# Nanobody variants against a polyketide cyclase

The target was a polyketide cyclase from Gammaproteobacteria: MKKILILSSLFTSLIFTTITAHATEPSIETSKVTSAKSEAIDKVSAQNKRIVTDFYEGVFLKHKVKEYADRYIGQQYIQHNPNVPDGKAPFVNFFTEKFQKNPQAKNEIKRAIAEGNLVVLHVHSTENEKDRGRAIVDIFRVENGKIVEHWDVIQNIPEQSKNTNTMF

The starting nanobody, numbered sequentially along its chain, was: QVQLVESGGGMVQPGGSLRLSCAASGFSSLFGSMSWVRRAPGKGPEWVSTIMLYYGTTDYADSVKGRFTISRDNAKNTLYLQMNSLKPEDTALYYCAKSEIFSTTNYDYWGQGTQVTVSS

A model of the two together, with the target as the first chain:
Amino acid sequence: MKKILILSSLFTSLIFTTITAHATEPSIETSKVTSAKSEAIDKVSAQNKRIVTDFYEGVFLKHKVKEYADRYIGQQYIQHNPNVPDGKAPFVNFFTEKFQKNPQAKNEIKRAIAEGNLVVLHVHSTENEKDRGRAIVDIFRVENGKIVEHWDVIQNIPEQSKNTNTMF
Amino acid sequence: QVQLVESGGGMVQPGGSLRLSCAASGFSSLFGSMSWVRRAPGKGPEWVSTIMLYYGTTDYADSVKGRFTISRDNAKNTLYLQMNSLKPEDTALYYCAKSEIFSTTNYDYWGQGTQVTVSS
């Protein structure tokens, strides 16, 4: 704040140790407001990361699709995967049938990153023990503690790599 | 009741193009995969390409990578294979197949096939 207020140096003749136009303590208060806003975002980010992680593991590891969708998916669920309709019902119907037919299928979270209302998961998805699988980035928007929007990006895991690292 | 009906085969010169279609009916699930499999004269079946129905991801045999493109029209429930830069070794009976899981080796349903012949 005080360093942002290059203008505060204009009033050197006024001689204020804390310096200020605009009534007194503007630079310190602006810095405090910026810090408080950053802390609030961090708290919301952590809460939303927990919400999405609990939802994701409940659905994709525990296969409790309806239970966790009812708990965490809001009245709207906007879907950006071009193969999938909007809404909770298409999500529940598809994954309930998938896990009934493929009980070994799982999605394992490798990384979770959250900023405000957005949560990004880096995921290894496999259909069974013999499946090399897919790398997935799932992005969720959370609003008022409910999951309301989803995007994904999906890449097959190739048999060979030009490096010695995994895709995770 | 699953039915798969291929079309679009024919005779084409080397370097030419064809687009195969597979009209699908009798299933309501988006999970699993659809594939193209071909059988050349005197040979066993050879996997060509697969698409996962939910995620839309695709995979190809090395012999066709960069030349063939698998795709699906969800509204028409139709699978396609765009075949470019065709070679005589692509001559085969091409089958559309469906699996209830992702697979390149096991298929639950098959079409009758459509013939592709690549010759001068």
């Amino acid at each position: 704040m005080k360093k942002i207020l290059i203008l505060s140096s204009l009033f050197t003749s006024l001689i204020f140790t804390t310096i200020t136009a605009h009534a007194t303590e503007p630079s310190i208060e602006t810095s405090k407001v910026t810090s408080a806003k950053s802390e609030a975002i961090d708290k919301v980010s952590a809460q939303n990361k927990r919400i999405v992680t609990d939802f994701y593991e409940g659905v994709f590891l525990k296969h409790k699709v309806k239970e966790y969708a009812d708990r965490y998916i809001g009245q709207q669920y906007i879907q950006h995967n071009p193969n999938v309709p909007d809404g909770k019902a298409p999500f529940v119907n598809f994954f309930t049938e998938k896990f009934q037919k493929n009980p070994q299928a799982k999605n394992e979270i490798k990384r979770a990153i959250a900023e405000g209302n957005l949560v990004v998961l880096h995921v290894h998805s496999t259909e069974n023990e013999k499946d090399r699988g897919r790398a997935i980035v799932d992005i969720f928007r959370v609003e008022n503690g409910k999951i309301v929007e989803h995007w994904d990006v999906i890449q097959n895991i190739p048999e060979q790599s030009k490096n010695t690292n995994t895709m995770f | 009741q699953v039915q798969l009906v291929e079309s679009g085969g024919g005779m084409v010169q080397p370097g030419g193009s064809l687009r195969l279609s597979c009209a699908a009916s009798g299933f309501s699930s988006l999970f699993g995969s659809m594939s193209w499999v071909r059988r050349a004269p005197g040979k066993g079946p050879e996997w060509v390409s697969t698409i996962m129905l939910y995620y839309g991801t695709t995979d190809y045999a090395d012999s066709v990578k960069g030349r063939f493109t698998i795709s699906r029209d969800n509204a028409k429930n139709t699978l396609y294979l765009q075949m470019n830069s065709l070679k005589p070794e692509d001559t085969a009976l091409y089958y559309c197949a469906k699996s209830e899981i992702f697979s390149t080796t096991n298929y639950d349903y098959w079409g009758q096939g459509t013939q592709v012949t690549v010759s001068s």

All structures and effects on binding were computed rather than measured.

1. For the Tyr55Thr and Asp59Asn variant, predicted binding weakened relative to the start. In the binder's CDR2, Tyr55 had rested on target strand residues Ile136 and Ile154, while Asp59 only grazed target Asn156. The variant could not be placed reliably. Threonine was probably too short to cover the isoleucines, though neither mutation was tested alone.

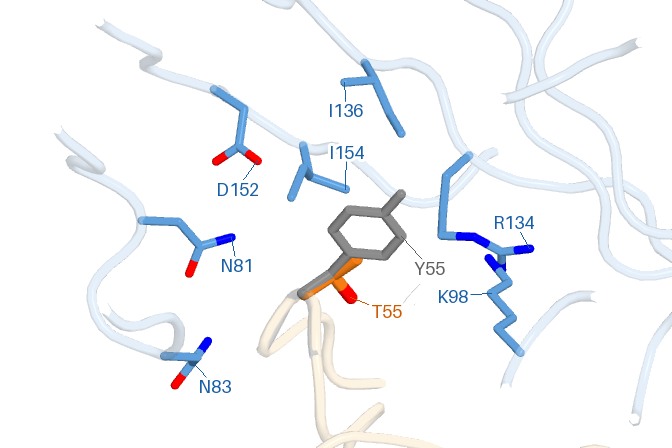
Tyr55Thr laid onto the earlier pose near target Ile136 and Ile154, with the old side chain gray, the new one orange and target residues blue. The close-ups each come from a single predicted structure, whose polar contacts are dashed; only those that persist from model to model count as bonds in the text.

2. The expected effect of Met52Leu with Phe102Asn on affinity was highly beneficial, and this variant became the incumbent. Leu52 in CDR2 lay against target Arg134, as methionine had. In CDR3, Phe102 had scarcely reached target Glu127 and Arg134, whereas the asparagine packed against Glu127 and hydrogen-bonded to it, including through backbone. That polar pairing plausibly helped, but leucine may have contributed too.

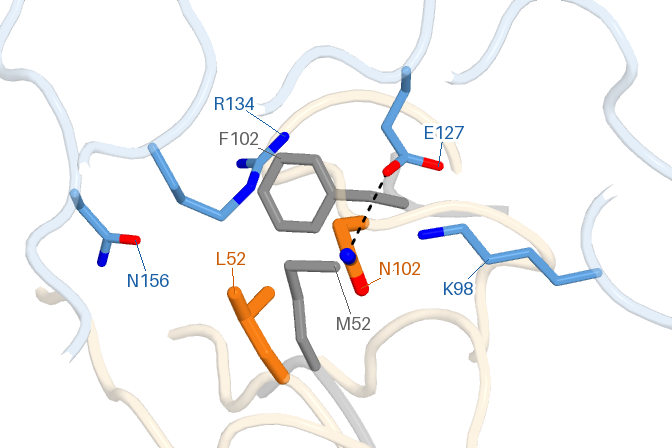
Phe102Asn and Met52Leu, with target Glu127 and Arg134.

3. Ile101Tyr made the nanobody bind far worse in the prediction. Ile101 in CDR3 had leaned on the target's loop residue Asn102, and the variant had no dependable pose. The larger ring may have fitted poorly against that loop.

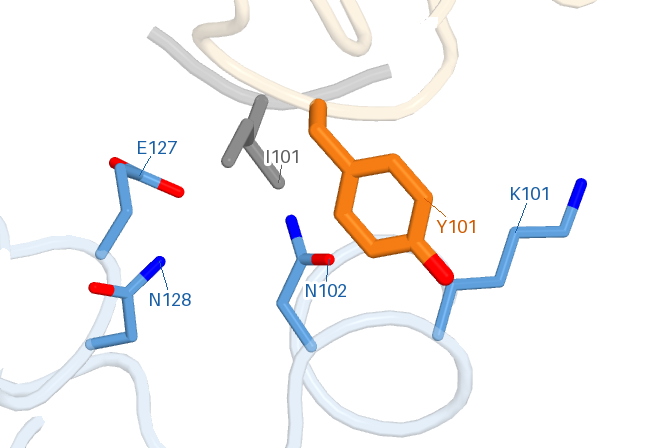
Ile101Tyr, with target Lys101, Asn102 and Glu127.

4. With Leu52Gln and Asn102Lys, computed affinity worsened sharply. Gln52 kept no stable contact where leucine had met target Arg134. Lys102 gave up the bonds to target Glu127 and brought a positive charge near that same arginine, which presumably repelled it. Binder Ile101 also left target Asn102. New hydrogen bonds, from binder Tyr55 to target Lys98 and binder Asn74 to the target's Pro82 backbone, did not compensate.

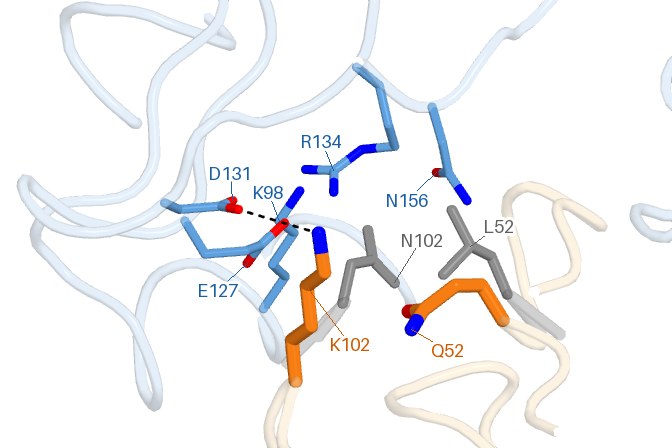
Asn102Lys and Leu52Gln, with target Glu127 and Arg134.

5. For the Tyr54Val variant, modelled binding strength fell steeply. This CDR2 tyrosine had covered target Val84, Phe94 and Phe95; valine reached only Phe94. The backbone hydrogen bond to target Asn81 survived, joined by one to Asn83, so lost hydrophobic coverage was the likelier cause. Elsewhere, binder Tyr55 gained contact with target Arg134, but binder Leu30 left target Val84 and binder Asn102 lost its backbone bond to target Glu127.

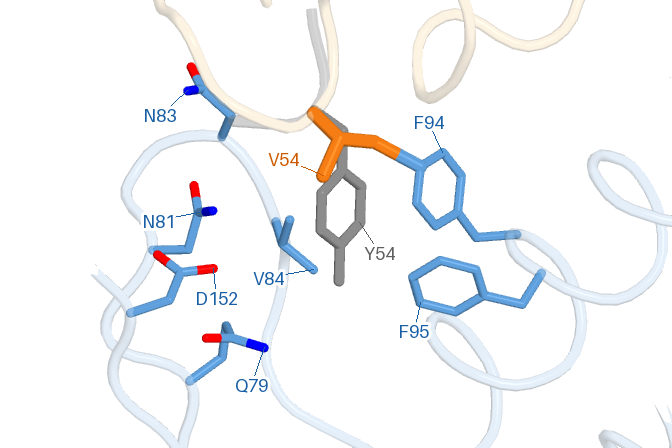
Tyr54Val, with target Val84, Phe94 and Phe95.

6. The predicted effect of Phe31Leu with Asn102Gly was severely detrimental. Leu31 in CDR1 retained phenylalanine's contacts with target helix residues Phe94, Glu97, Lys98 and Lys101. Gly102, lacking a side chain, lost the hold on target Glu127 and found no lasting replacement. The contacts therefore pointed toward glycine, although this pair alone could not establish that.

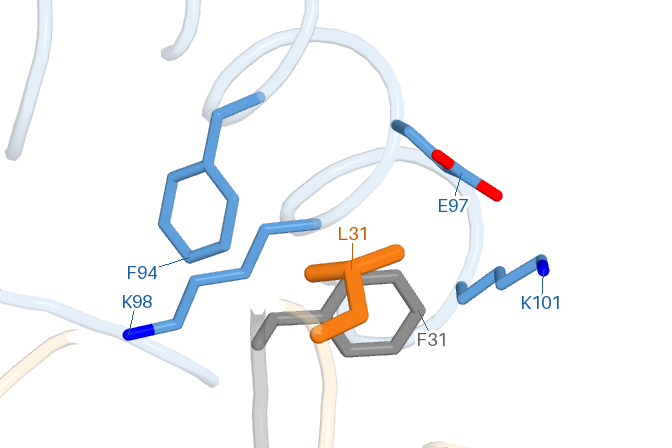
Phe31Leu, with target Phe94, Glu97, Lys98 and Lys101.

7. Ile101His was predicted to make the nanobody bind worse. Histidine exchanged isoleucine's packing on target Asn102 for a hydrogen bond and settled against target Lys101. Next door, the binder's own Asn102 lost its backbone bond to target Glu127, suggesting that the new contacts came at a neighbor's expense.

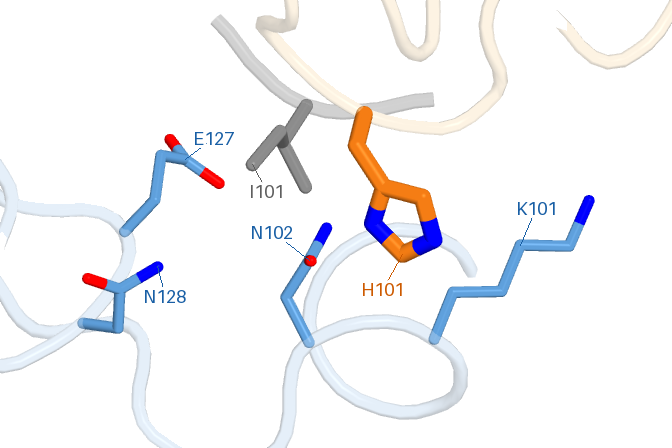
Ile101His, with target Lys101, Asn102 and Glu127.

8. After Leu52Asn, expected affinity dropped greatly, and no convincing pose emerged. Leucine had packed against target Arg134, whose side chain offers a nonpolar stem as well as a charge. A small polar amide probably matched that surface poorly.

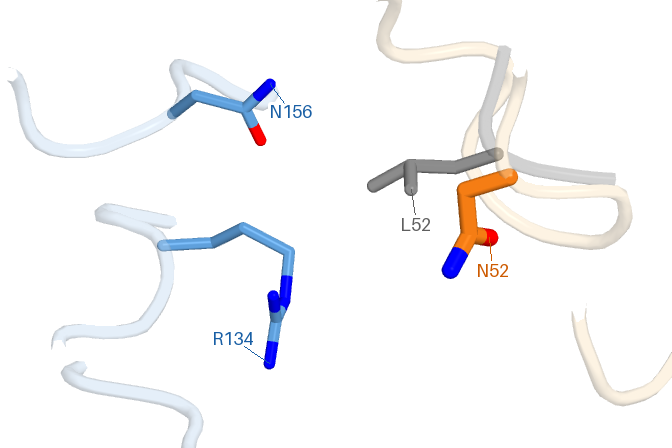
Leu52Asn, with target Arg134 and Asn156.

9. For the Phe31His variant, predicted binding became much weaker. Phenylalanine had lain across target Phe94, Glu97, Lys98 and Lys101, but the variant's placement was uncertain. Despite its charges, this helix face seemed to prefer something more hydrophobic than imidazole.

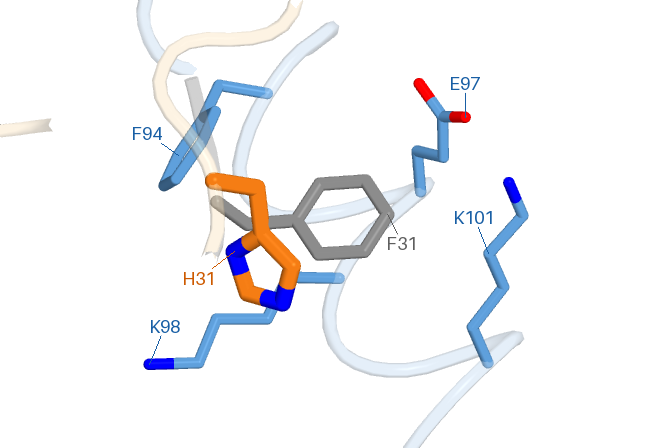
Phe31His laid onto the earlier pose, with target Phe94, Glu97, Lys98 and Lys101.

10. The computed effect of Leu52Trp was strongly unfavorable. No trustworthy pose remained to show what became of the packing on target Arg134. The indole may simply have been too bulky, which would mean that size mattered here as well as hydrophobicity.

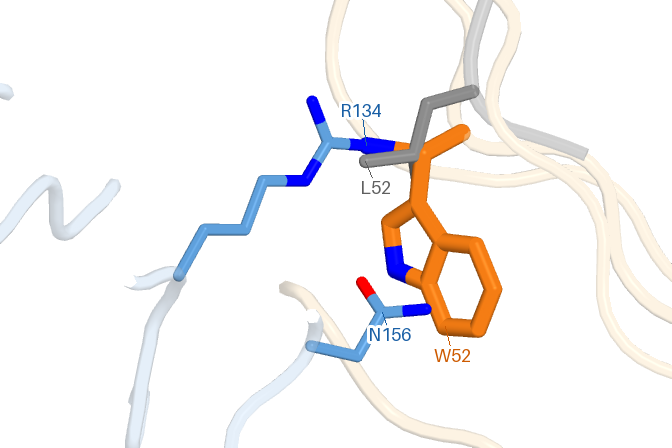
Leu52Trp, with target Arg134 and Asn156.

11. Tyr54Ser with Tyr55Phe made for a much poorer predicted binder, with no well-defined pose. Serine could hardly replace a ring spanning target Val84, Phe94 and Phe95, whereas phenylalanine preserved the ring that had met target Ile136 and Ile154. Serine was thus the more likely culprit, though the effects were not separated.

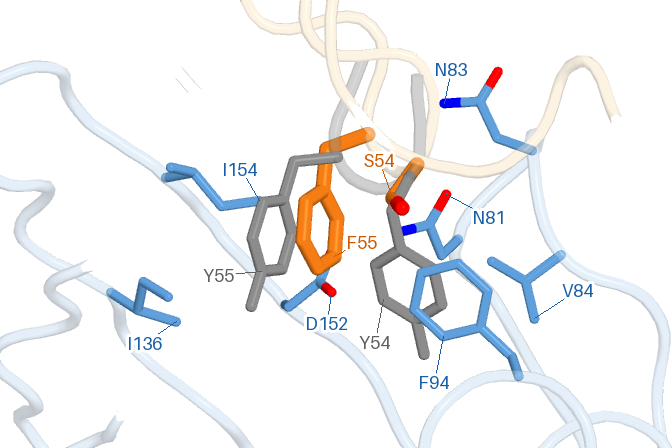
Tyr54Ser and Tyr55Phe laid onto the earlier pose, with target Val84, Phe94, Ile136 and Ile154.

12. With Tyr54Thr and Thr57Phe, modelled affinity worsened greatly, and the binding geometry was unresolved. Thr57 in CDR2 had touched target Ile154, and how phenylalanine suited that spot remained unknown. Removing the Tyr54 ring from the target's hydrophobic patch could have sufficed, judging by the valine variant.

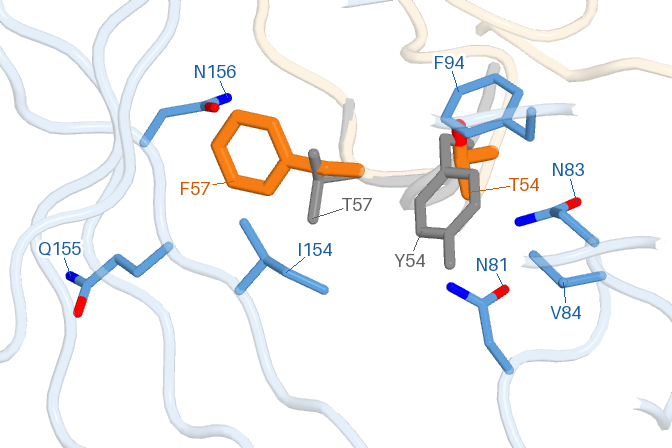
Tyr54Thr and Thr57Phe laid onto the earlier pose, with target Val84, Phe94 and Ile154.

13. For the Phe31Tyr and Tyr55Trp variant, predicted binding strengthened, making it the incumbent. Tyr31 stayed on target Phe94, Lys98 and Lys101, left Glu97, and added packing and hydrogen bonds with target Asn102 and Glu127. The broader Trp55 kept target Ile136 and Ile154 while extending to Arg134. Either mutation could have supplied the gain.

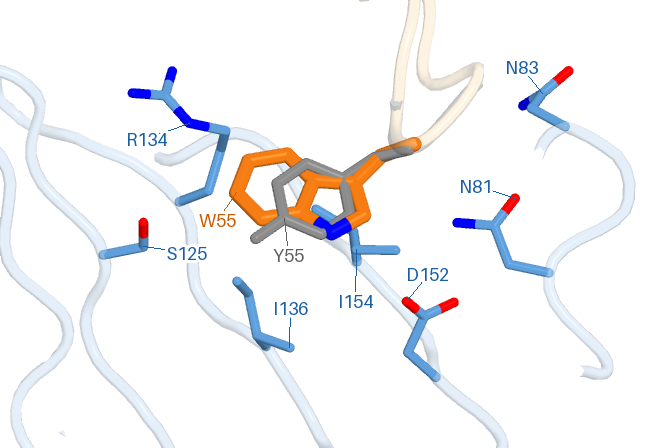
Tyr55Trp, with target Arg134, Ile136 and Ile154.

14. The expected effect of Leu30Asp was very damaging. Leu30 in CDR1 had sat against target Phe94, and the variant could not be positioned with confidence. Burying a carboxylate against a phenyl ring would likely cost hydration with little in return.

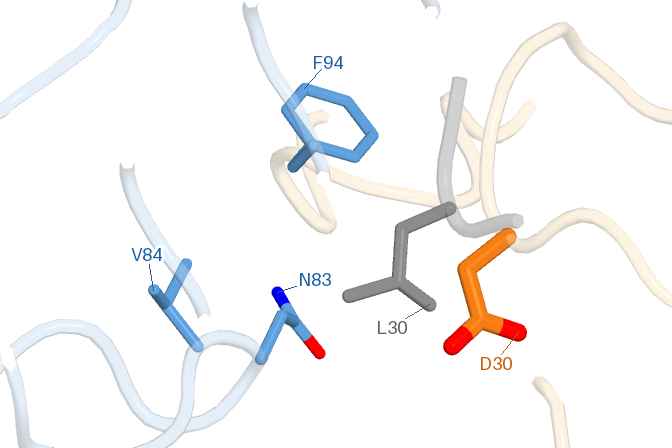
Leu30Asp, with target Asn83, Val84 and Phe94.

15. Thr57Leu made the nanobody bind better in the prediction and was carried forward. Where threonine had met only target Ile154, leucine also reached Arg134 and Asn156. Binder Trp55 gained a hydrogen bond to target Asp152, although it and binder Leu52 lost their packing on Arg134. The longer nonpolar side chain apparently covered these strands more effectively.

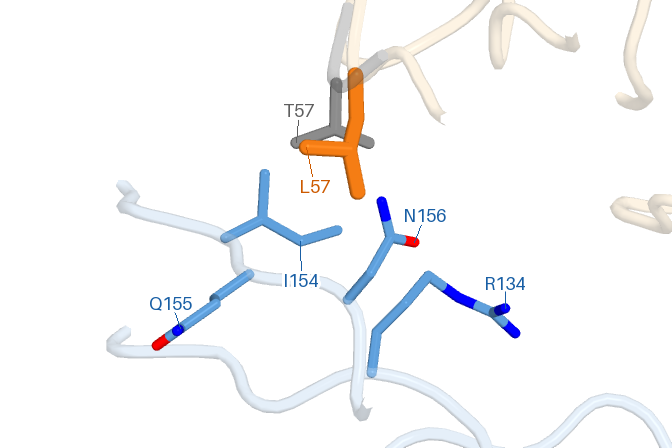
Thr57Leu, with target Arg134, Ile154 and Asn156.

16. With Tyr31Leu, computed affinity improved, giving a new incumbent. Leucine packed along target Phe94, Glu97, Lys98 and Lys101, surrendering tyrosine's hydrogen bonds to target Asn102 and Glu127. Binder Leu30 gained contact with target Asn83, while binder Ser29 lost its hydrogen bond to target Glu97. These contacts did not readily explain the gain, but the result reinforced the suspicion that glycine had caused the loss in variant 6.

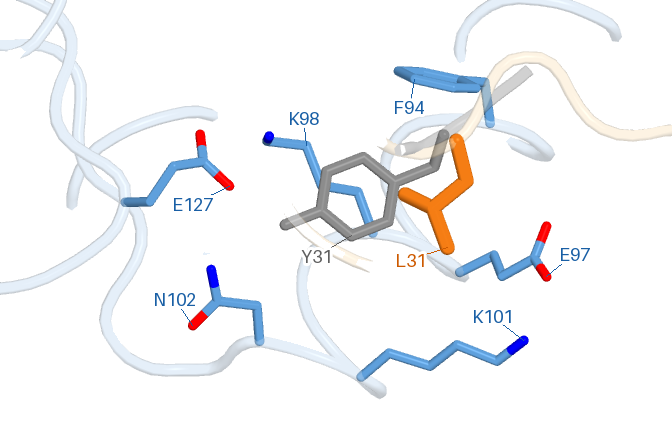
Tyr31Leu, with target Phe94, Glu97, Lys98, Lys101, Asn102 and Glu127.

17. For the Leu30Phe and Leu53Gly variant, predicted binding strength shrank drastically, leaving no reliable pose. Leu30 had nestled against target Asn83 and Phe94, while Leu53 in CDR2 merely brushed Asn83. Phenylalanine may have crowded the site, or glycine may have loosened the loop bearing binder Tyr54 and Trp55.

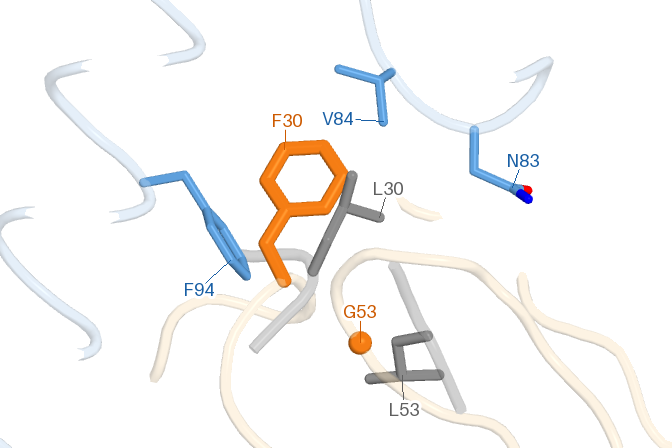
Leu30Phe and Leu53Gly, with target Asn83, Val84 and Phe94.

The best design was variant 16, carrying Phe31Leu, Met52Leu, Tyr55Trp, Thr57Leu and Phe102Asn. It had a confidently modelled interface and was predicted to bind far better than the start. Its sequence was: QVQLVESGGGMVQPGGSLRLSCAASGFSSLLGSMSWVRRAPGKGPEWVSTILLYWGLTDYADSVKGRFTISRDNAKNTLYLQMNSLKPEDTALYYCAKSEINSTTNYDYWGQGTQVTVSS

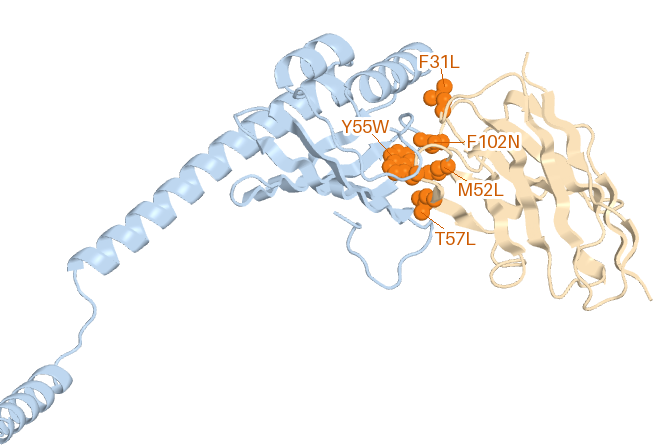
The final complex, with the target pale blue, the binder pale orange and side chains that differ from the start as orange spheres.

Overall, the predictions favored hydrophobic coverage of the target's helix and strands. Around target Phe94, that meant leucines at binder positions 30 and 31, plus a Tyr54 ring that also reached target Val84 and Phe95. On the strands, it meant binder Trp55 over target Ile136 and Ile154, binder Leu57 on target Ile154 and Asn156, and binder Leu52, which again touched target Arg134 in the final model.

In CDR3, the predictions preferred isoleucine at 101 against the target's loops and asparagine at 102 bonded to target Glu127. Other polar links were present but never varied: binder Glu100 formed a salt bridge with target Lys101, binder Asn74 a hydrogen bond with target Asn83, and binder Thr58 a backbone bond with target Asn156.

The predictions argued against small residues at binder position 54, polar or very bulky ones at 52, aspartate at 30, histidine at 31, tyrosine or histidine at 101, and probably glycine or lysine at 102. Extra hydrogen bonds alone were a poor guide to predicted affinity.